Fitting an antibody to a rubredoxin-like domain

The surface this antibody covers is mostly loops, rich in proline and tyrosine, beside a short strand bearing lysines. It belongs to a rubredoxin-like domain-containing protein from Bacteria candidate phyla.

Target: MIKYECKGCGTLIYLEEEGEPSCPVCRMTMTELGECKKPAKIKKFICPECEHVFYMETGDYPYKCPFCDYTFPPTPKLQQEEKL

Starting antibody Fv: VH: EVKLHQSGAELVNPGASVKISCKAPGYTYGGDIIEWVKQRPGHGLEWIGEIDLDDGDTNYNEKFKDKATFTADTSSNTAYMQLSSLTSDDSAVYYCAKYRFQYWGQGTTVTVSS VL: DIELTQSPSSMYASLGERVTITCKASQDVSFRLNWFQQKPGKSPKTLIYHAKNLADGVPSRFSGSGSGQDYSLIISSLEFEDMGIYYCLQSGSYPLTFGGGTKLELK

Here is the predicted structure of the unmutated complex.
Amino acid sequence: MIKYECKGCGTLIYLEEEGEPSCPVCRMTMTELGECKKPAKIKKFICPECEHVFYMETGDYPYKCPFCDYTFPPTPKLQQEEKL
Amino acid sequence: EVKLHQSGAELVNPGASVKISCKAPGYTYGGDIIEWVKQRPGHGLEWIGEIDLDDGDTNYNEKFKDKATFTADTSSNTAYMQLSSLTSDDSAVYYCAKYRFQYWGQGTTVTVSS
Amino acid sequence: DIELTQSPSSMYASLGERVTITCKASQDVSFRLNWFQQKPGKSPKTLIYHAKNLADGVPSRFSGSGSGQDYSLIISSLEFEDMGIYYCLQSGSYPLTFGGGTKLELK
């Protein structure tokens, strides 16, 4: 895997292939730290918009896709229950 | 409004067990971790633990490891928490949450009769 | 376990007042600090995630600040609907832990 670090907030992400990710938390451009073995405690995320796959350490959560403008969590724009 | 739906209130005897359900919206985007939280009056909020709906991996708060058991039905996007050997200290409102607490269930009140 | 100390435990404030609630962690949580509002009989509602980010549908009068061990929730101009209990949560280390809460009452 390829390890990336956000210098602004210290968020780490891991990719299977090299890319140019933005921080999924603070949106700053991330710095590539190089190749690494798969860390033991990471979780997989898939962007529903662009379908890119990325991994974060357990305990971290993405708020923006590193590769597009998609915002987590998924929010259906037109699906709200009508109030009584 | 897209929220988690929890099962209804429970009135149970001491020593019994109860199983609370939490149904999530049918999205599968990663990060399908369900958090479980306890709230007693005057005691604030306590994290019980979590279950990953994708692989069934669990993480329990040590305080609750002998009290709570998490399971899931991935085909229905439903998580379950079983509370065993109930005592009056287990009387509380129990919440589930998803996406690191971005979505919450409505709560399930458990009352253990004295 | 990481302890979160909220201050104050309760307060009275007037409409239009600027309100600041603090959360001090026993260890560095590296921005993994979240803020919730709970009204009587309701589920908690997320206000701020990852220290500074406003959750969807939350009024812009709410903001978060801080780093390391010291975090704050700020309401720039208090409204009647802001009455309730405010909690912080750290998600940087297991087990996840909540602050003791801050009860905000209008005067």
């Amino acid at each position: 895997m390829i390890k990336y670090e956000c210098k602004g907030c210290g968020t780490l992400i891991y990719l299977e292939e090299e890319g140019e990710p933005s921080c999924p938390v603070c949106r700053m451009t991330m710095t590539e730290l190089g190749e690494c073995k798969k860390p033991a405690k990471i979780k997989k995320f898939i962007c529903p918009e662009c379908e890119h796959v990325f991994y974060m350490e357990t305990g971290d959560y993405p708020y923006k896709c590193p590769f597009c403008d998609y915002t987590f969590p998924p929010t259906p724009k037109l699906q709200q229950e009508e109030k009584l | 409004e897209v929220k988690l739906h929890q099962s209804g209130a429970e009135l149970v005897n001491p020593g019994a067990s109860v199983k609370i359900s939490c149904k999530a919206p049918g999205y599968t985007y990663g990060g399908d971790i369900i958090e479980w939280v306890k709230q007693r009056p005057g005691h604030g909020l306590e994290w019980i633990g979590e279950i990953d709906l994708d692989d069934g991996d669990t993480n329990y708060n040590e305080k609750f490891k002998d009290k709570a058991t998490f399971t899931a039905d991935t085909s229905s996007n439903t998580a379950y928490m079983q509370l065993s050997s109930l005592t009056s200290d287990d009387s509380a409102v129990y919440y589930c949450a998803k996406y690191r607490f971005q979505y919450w269930g409505q709560g399930t009140t458990v009352t253990v009769s004295s | 376990d990481i302890e979160l100390t909220q201050s104050p435990s309760s307060m009275y404030a007037s409409l239009g007042e600027r309100v600041t609630i603090t959360c001090k962690a026993s260890q560095d949580v590296s921005f993994r600090l979240n803020w919730f509002q709970q009204k009587p009989g309701k589920s908690p509602k997320t206000l701020i995630y990852h220290a500074k980010n406003l959750a969807d549908g939350v009024p812009s009068r709410f903001s978060g600040s801080g780093s390391g061990q010291d975090y704050s929730l700020i309401i720039s101009s208090l409204e009647f609907e802001d009455m309730g209990i405010y909690y912080c949560l750290q998600s940087g280390s297991y087990p996840l832990t909540f602050g003791g809460g801050t009860k905000l009452e209008l005067k």

All structures and outcomes here come from computation, with nothing measured in a lab. Each trial is compared with the reference, the best design so far. Numbering runs sequentially along each chain. Antibody residues are marked heavy or light, and unmarked residues are the target's.

Problem: Heavy Gly30 in CDR-H1 grazes Lys44 and Phe45, heavy Tyr99 in CDR-H3 rests on Tyr61, Pro73 and Pro74, and light His50 in CDR-L2 meets Val25. What happens with heavy G30I, heavy Y99I and light H50I together?

Solution: Computed binding falls steeply, and no reliable pose emerges. Losing the aromatic rings may matter, but the mutations cannot be judged separately.

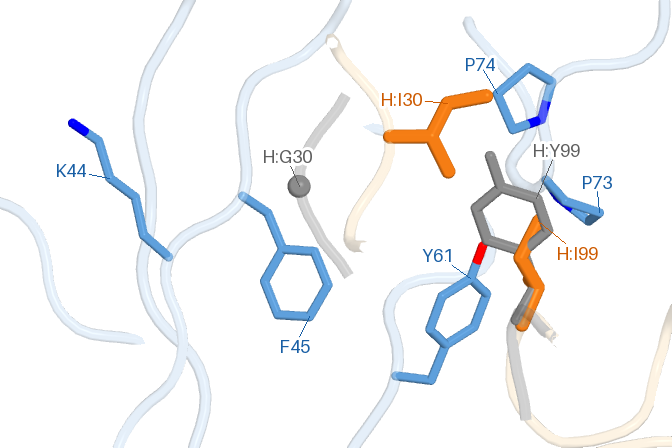
Heavy Y99I and G30I overlaid on the earlier pose near Lys44, Phe45, Tyr61, Pro73 and Pro74, with old side chains gray, new ones orange and target residues blue. Here and below, any dashes link polar atoms that lie close in one sampled model; a bond that most other predictions lack is treated as absent in the text.

Problem: Heavy Gly30 only brushes Lys44 and Phe45. What does heavy G30D do alone?

Solution: It scores about level with the reference, which stays. The aspartate lies against Lys44 without forming a salt bridge, and heavy Gln102 leaves Pro73. Nearby opposite charges evidently do not guarantee a gain.

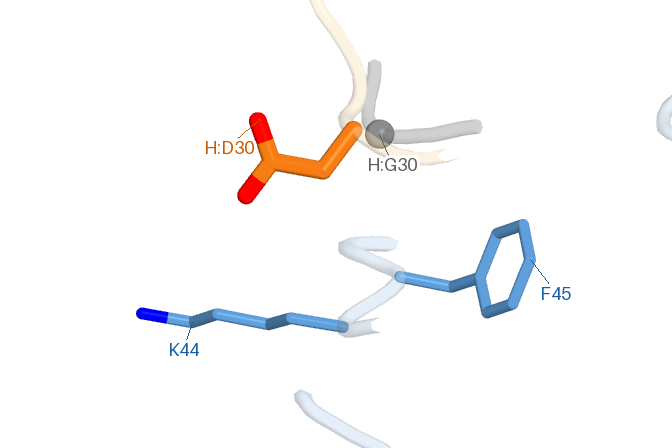
Heavy G30D beside Lys44 and Phe45.

Problem: Heavy Arg100 in CDR-H3 touches Gly59 and Tyr61 and hydrogen-bonds to the Gly59 backbone. How does heavy R100H fare?

Solution: The variant is predicted to bind far more tightly and becomes the reference. Histidine keeps only Tyr61, but the pose shifts. Heavy Tyr29 now packs against Ile46 and light Tyr49 bonds to the Phe72 backbone, while heavy Tyr99 leaves Tyr61 and heavy Tyr103 leaves Pro73. A compact ring may let the whole antibody settle better.

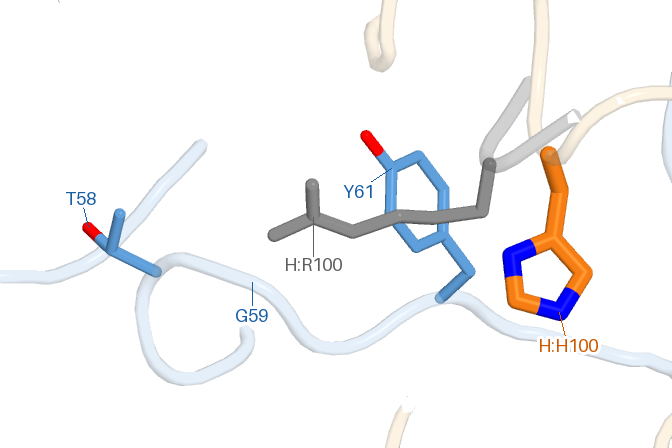
Heavy R100H with Thr58, Gly59 and Tyr61.

Problem: Light Phe31 in CDR-L1 sits against Cys9. What follows from light F31D?

Solution: It scores far below the reference, with no dependable pose. A small, charged side chain is probably a poor substitute for a nonpolar ring covering cysteine.

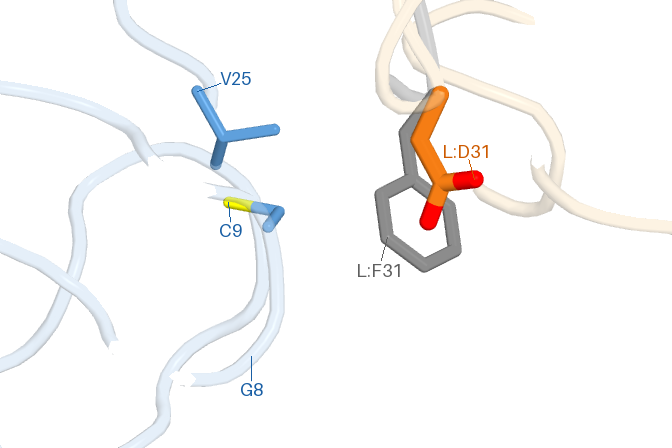
Light F31D overlaid on the earlier pose near Gly8, Cys9 and Val25.

Problem: Heavy Gly31 in CDR-H1 skims Lys44, Phe45 and Tyr61, heavy Gln102 in CDR-H3 touches Pro73, and light Asn53 in CDR-L2 touches Tyr63. What about heavy G31N, heavy Q102H and light N53Y?

Solution: Computed binding goes up, and all three carry forward. In a shifted pose, heavy Asn31 packs against Lys43 and Phe45 and makes a backbone-to-backbone hydrogen bond with Lys44. Heavy His102 keeps Pro73. Light Tyr53 keeps Tyr63 and bonds to the Val25 backbone, and light Tyr94 gains a bond to the Gly59 backbone. The added hydrogen bonds plausibly help, though no single mutation can claim the credit.

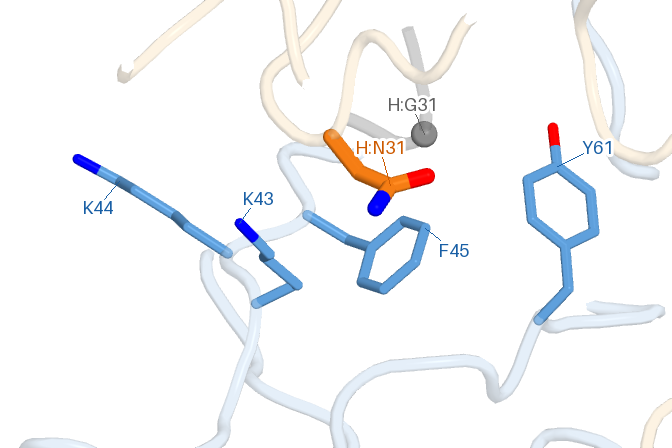
Heavy G31N among Lys43, Lys44, Phe45 and Tyr61.

Problem: Heavy Tyr99 now lies on Pro73 and Pro74. What is the effect of heavy Y99H?

Solution: Predicted binding is much weaker, and the pose becomes uncertain. Prolines pack well against aromatic faces, and histidine's smaller, more polar ring may offer too little.

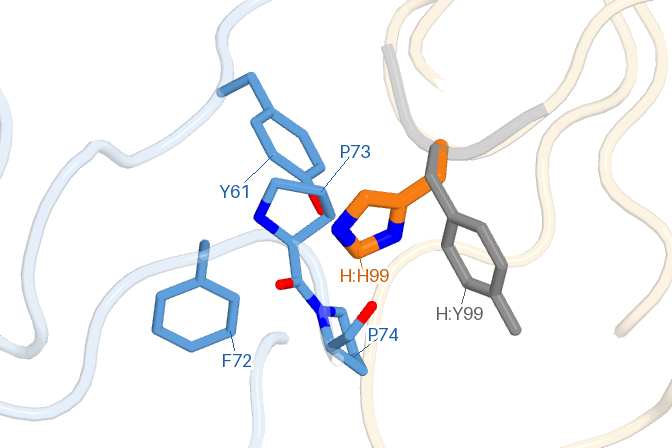
Heavy Y99H overlaid on the earlier pose near Tyr61, Phe72, Pro73 and Pro74.

Problem: Light Tyr53 links Tyr63 to the Val25 backbone. How does light Y53Q compare?

Solution: It scores far lower. Glutamine touches Val25 but loses both the hydrogen bond and Tyr63. The pose moves, and other contacts go, including light Tyr94's bond to Gly59. Tyrosine seems better shaped to span this gap.

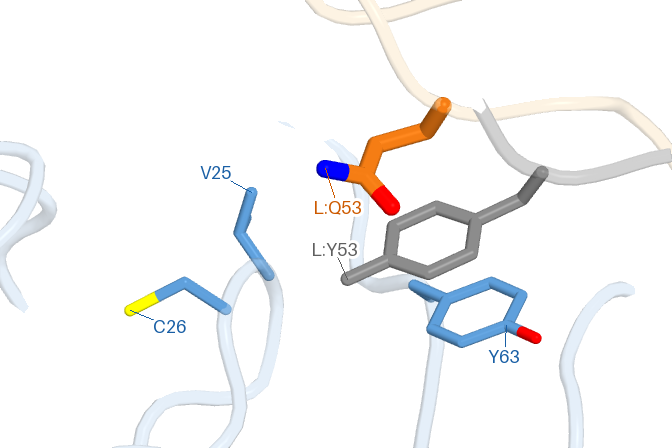
Light Y53Q near Val25, Cys26 and Tyr63.

Problem: Light His50 contacts Val25 and hydrogen-bonds to the Tyr61 backbone. What does light H50Q change?

Solution: Computed binding drops sharply. Glutamine keeps both interactions, although light Arg32 loses touch with Val25. The contacts do little to explain so large a fall.

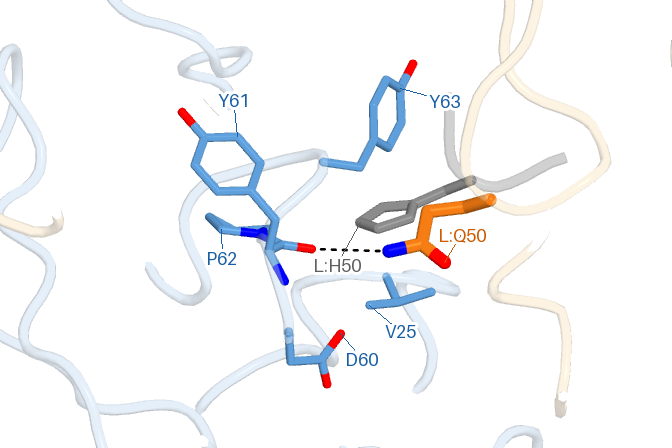
Light H50Q with Val25, Asp60, Tyr61, Pro62 and Tyr63.

Problem: Heavy Tyr99 covers Pro73 and Pro74, heavy His102 meets Pro73, and light Tyr94 in CDR-L3 rests on Thr58 and Gly59, bonding to the latter's backbone. What comes of heavy Y99E, heavy H102Y and light Y94L?

Solution: This design is predicted to bind far more weakly. Heavy Glu99 keeps only Pro73, heavy Tyr102 stays on it, and light Leu94 finds no stable partner. The shifted pose gains some contacts but breaks CDR-H1's backbone bonds to Lys44 and Ile46. Any of these losses could contribute.

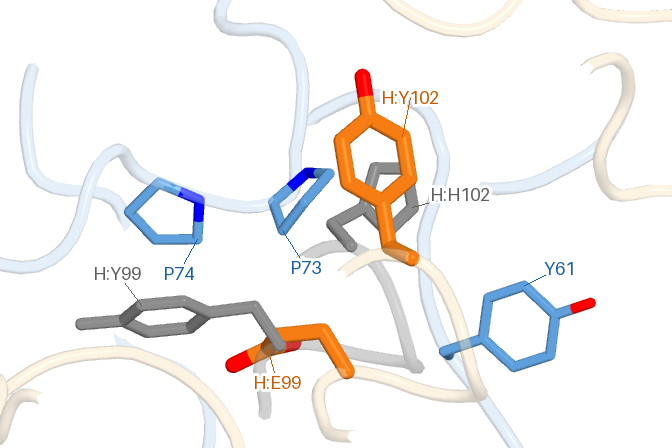
Heavy Y99E and H102Y near Tyr61, Pro73 and Pro74.

Problem: Light Tyr49, a framework residue, bonds to the Phe72 backbone, and light Tyr53 to that of Val25. Both touch Tyr63, while light Ser91 in CDR-L3 grazes Gly59. Where do light Y49R, Y53M and S91K lead?

Solution: They score far below the reference. Light Arg49 keeps its bond but leaves Tyr63, light Met53 does the reverse, and light Lys91 remains marginal. The pose shifts, and light Tyr94 loses its Gly59 bond. Each replacement for tyrosine appears to do only half the job, though the blame cannot be divided.

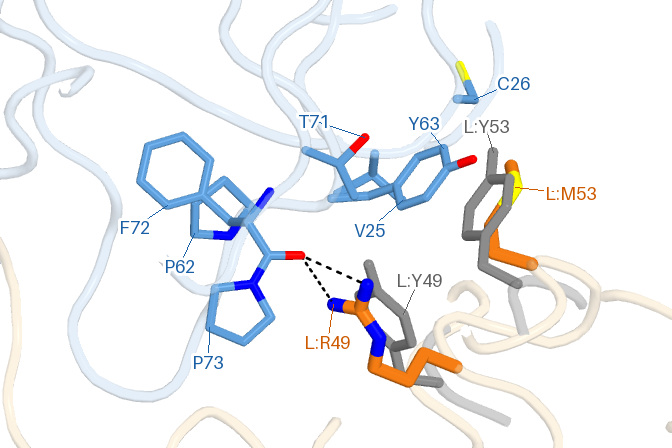
Light Y49R and Y53M near Val25, Tyr63 and Phe72.

Problem: Heavy Tyr99 sits on Pro73 and Pro74. What happens with heavy Y99R?

Solution: Computed binding plunges, leaving no trustworthy pose. A flexible, charged chain presumably cannot match a broad ring against the prolines.

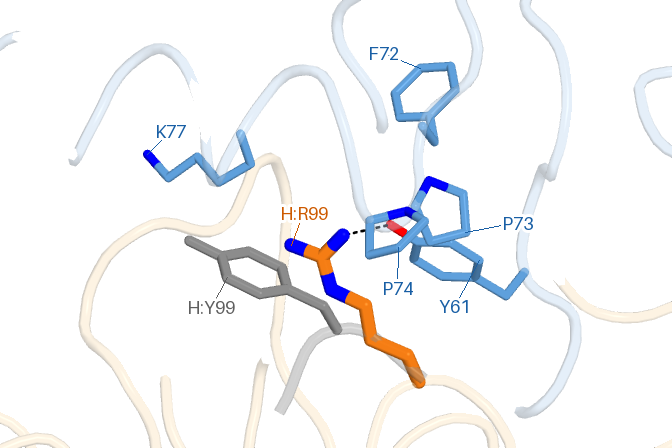
Heavy Y99R overlaid on the earlier pose near Tyr61, Pro73, Pro74 and Lys77.

Problem: Heavy His100 leans on Tyr61. How does heavy H100M do?

Solution: Binding is predicted to be much weaker. Methionine still reaches Tyr61, and the altered pose even adds contacts with Pro74, so the cause is unclear. Since arginine also trails histidine, this spot may prefer a compact ring to a long chain.

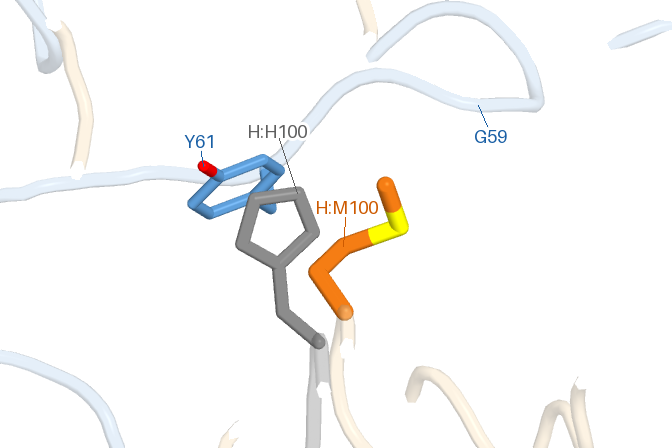
Heavy H100M beside Gly59 and Tyr61.

Problem: In CDR-H2, heavy Asp55 forms a salt bridge with Lys43 and heavy Asn59 brushes Thr58. Light Tyr49 touches Tyr63 and bonds to the Phe72 backbone. What about heavy D55F, heavy N59D and light Y49F?

Solution: The combination scores far lower. Heavy Phe55 meets Lys44, and light Phe49 packs along Tyr61, Pro62 and Tyr63 but has no hydroxyl to bond with Phe72. Lys43 now pairs with heavy Asp59 and heavy Glu50 instead of heavy Asp52 and heavy Asp55. The shift also breaks CDR-H1's backbone bonds, which the new salt bridges apparently cannot offset.

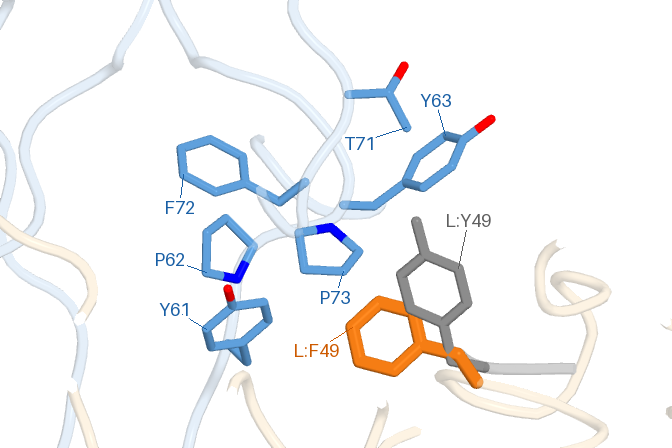
Light Y49F near Tyr61, Pro62, Tyr63 and Phe72.

Problem: Heavy Asp52 in CDR-H2 pairs with Lys43. What results from heavy D52H?

Solution: Computed binding goes down a long way. Histidine makes no lasting contact, the pose moves, and heavy Val2 leaves Pro76. The lysine probably needs a negative charge here.

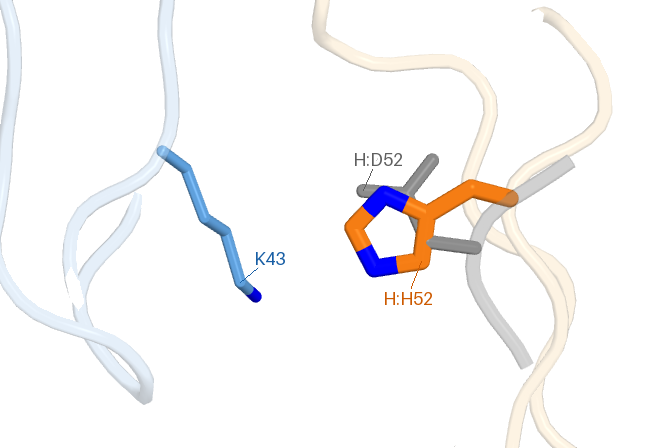
Heavy D52H near Lys43.

Problem: Light Tyr53 packs against Tyr63 and bonds to the Val25 backbone. What does light Y53D do?

Solution: It is expected to bind far more weakly. Aspartate keeps Tyr63, and light His50 picks up Pro62 and Tyr63, but the Val25 bond disappears. As with glutamine, losing that bond and the ring is the likely cost.

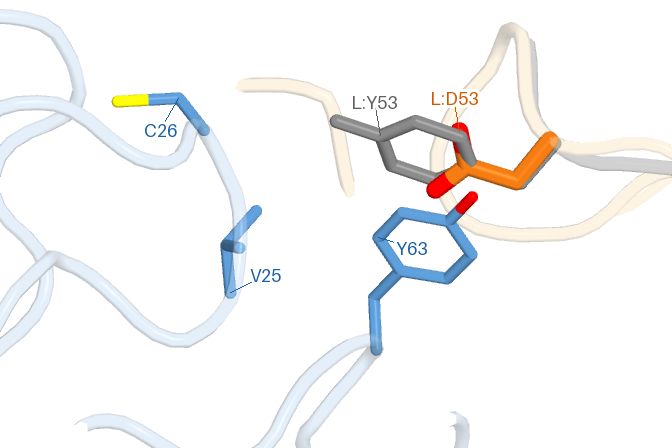
Light Y53D near Val25, Cys26 and Tyr63.

Problem: Light Ser30 in CDR-L1 makes only glancing contact with Cys9. How does light S30K fare?

Solution: It scores above the reference and replaces it. Lysine hardly touches Cys9 either, and the only new contact is heavy Asp57 packing against Lys43. That leaves the gain largely unexplained.

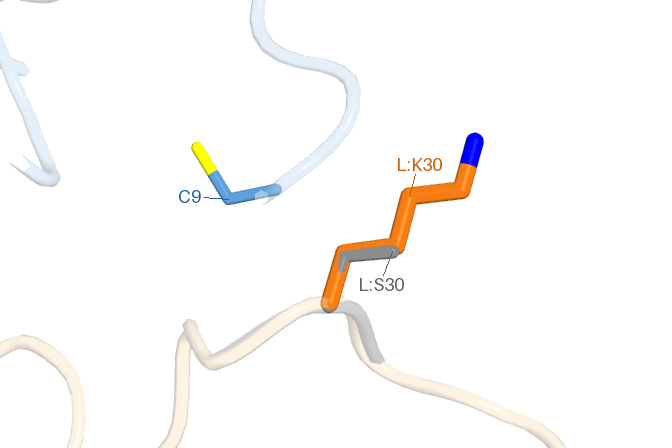
Light S30K near Cys9.

Problem: Heavy His100 touches Tyr61. Light His50 meets Val25 and bonds to the Tyr61 backbone, while light Tyr53 meets Tyr63 and bonds to the Val25 backbone. What happens with heavy H100A, light H50W and light Y53V?

Solution: Predicted binding falls heavily. Heavy Ala100 keeps Tyr61, light Val53 keeps Tyr63, and light Trp50 spreads over Val25, Tyr61, Pro62 and Tyr63. Both backbone bonds vanish, however, as does light Tyr49's bond to Phe72. Wider packing seems not to compensate, though the mutations' separate effects are unknown.

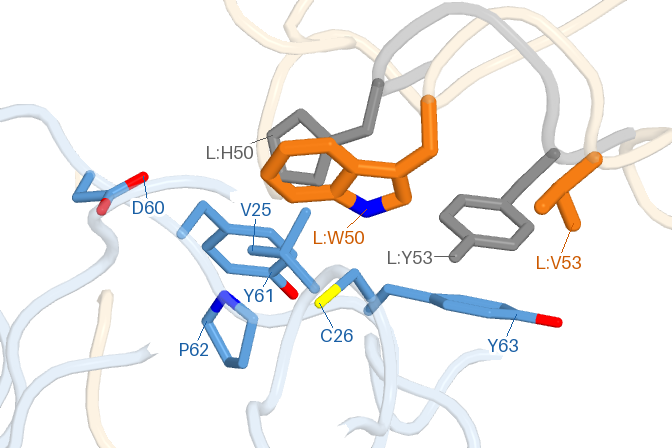
Light H50W and Y53V near Val25, Tyr61, Pro62 and Tyr63.

The best design overall carries heavy G31N, R100H and Q102H with light S30K and N53Y. It has a confidently modelled interface and is predicted to bind far more tightly than the start.

Final design: VH: EVKLHQSGAELVNPGASVKISCKAPGYTYGNDIIEWVKQRPGHGLEWIGEIDLDDGDTNYNEKFKDKATFTADTSSNTAYMQLSSLTSDDSAVYYCAKYHFHYWGQGTTVTVSS VL: DIELTQSPSSMYASLGERVTITCKASQDVKFRLNWFQQKPGKSPKTLIYHAKYLADGVPSRFSGSGSGQDYSLIISSLEFEDMGIYYCLQSGSYPLTFGGGTKLELK

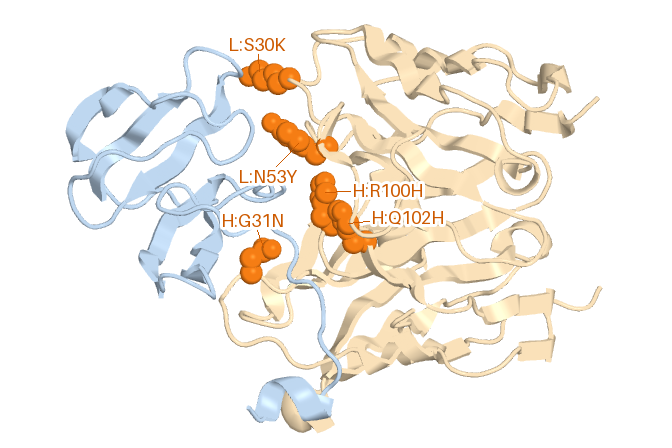
The final complex, with the target pale blue, the antibody pale orange and side chains that differ from the start as orange spheres.

The predictions favor rings against this target's loops: heavy Tyr99 on Pro73 and Pro74, heavy His100 on Tyr61, light Phe31 on Cys9 and light His50 by Val25. They also favor side chains that pack while hydrogen-bonding to exposed backbone, as light Tyr53 does at Val25. Light Tyr49 at Phe72 and light Tyr94 at Gly59 fit this pattern, but were changed only in combinations.

Along the strand, the favored arrangement surrounds Lys43 with heavy Asp52, heavy Asp55 and heavy Asp57, while heavy Asn31 and heavy Tyr29 pair their backbones with Lys44 and Ile46. Lysine is preferred to serine at light position 30, for unclear reasons. The predictions argue against swapping the key rings for charged or flexible side chains, removing the acid at heavy position 52, or trading backbone hydrogen bonds for bulk.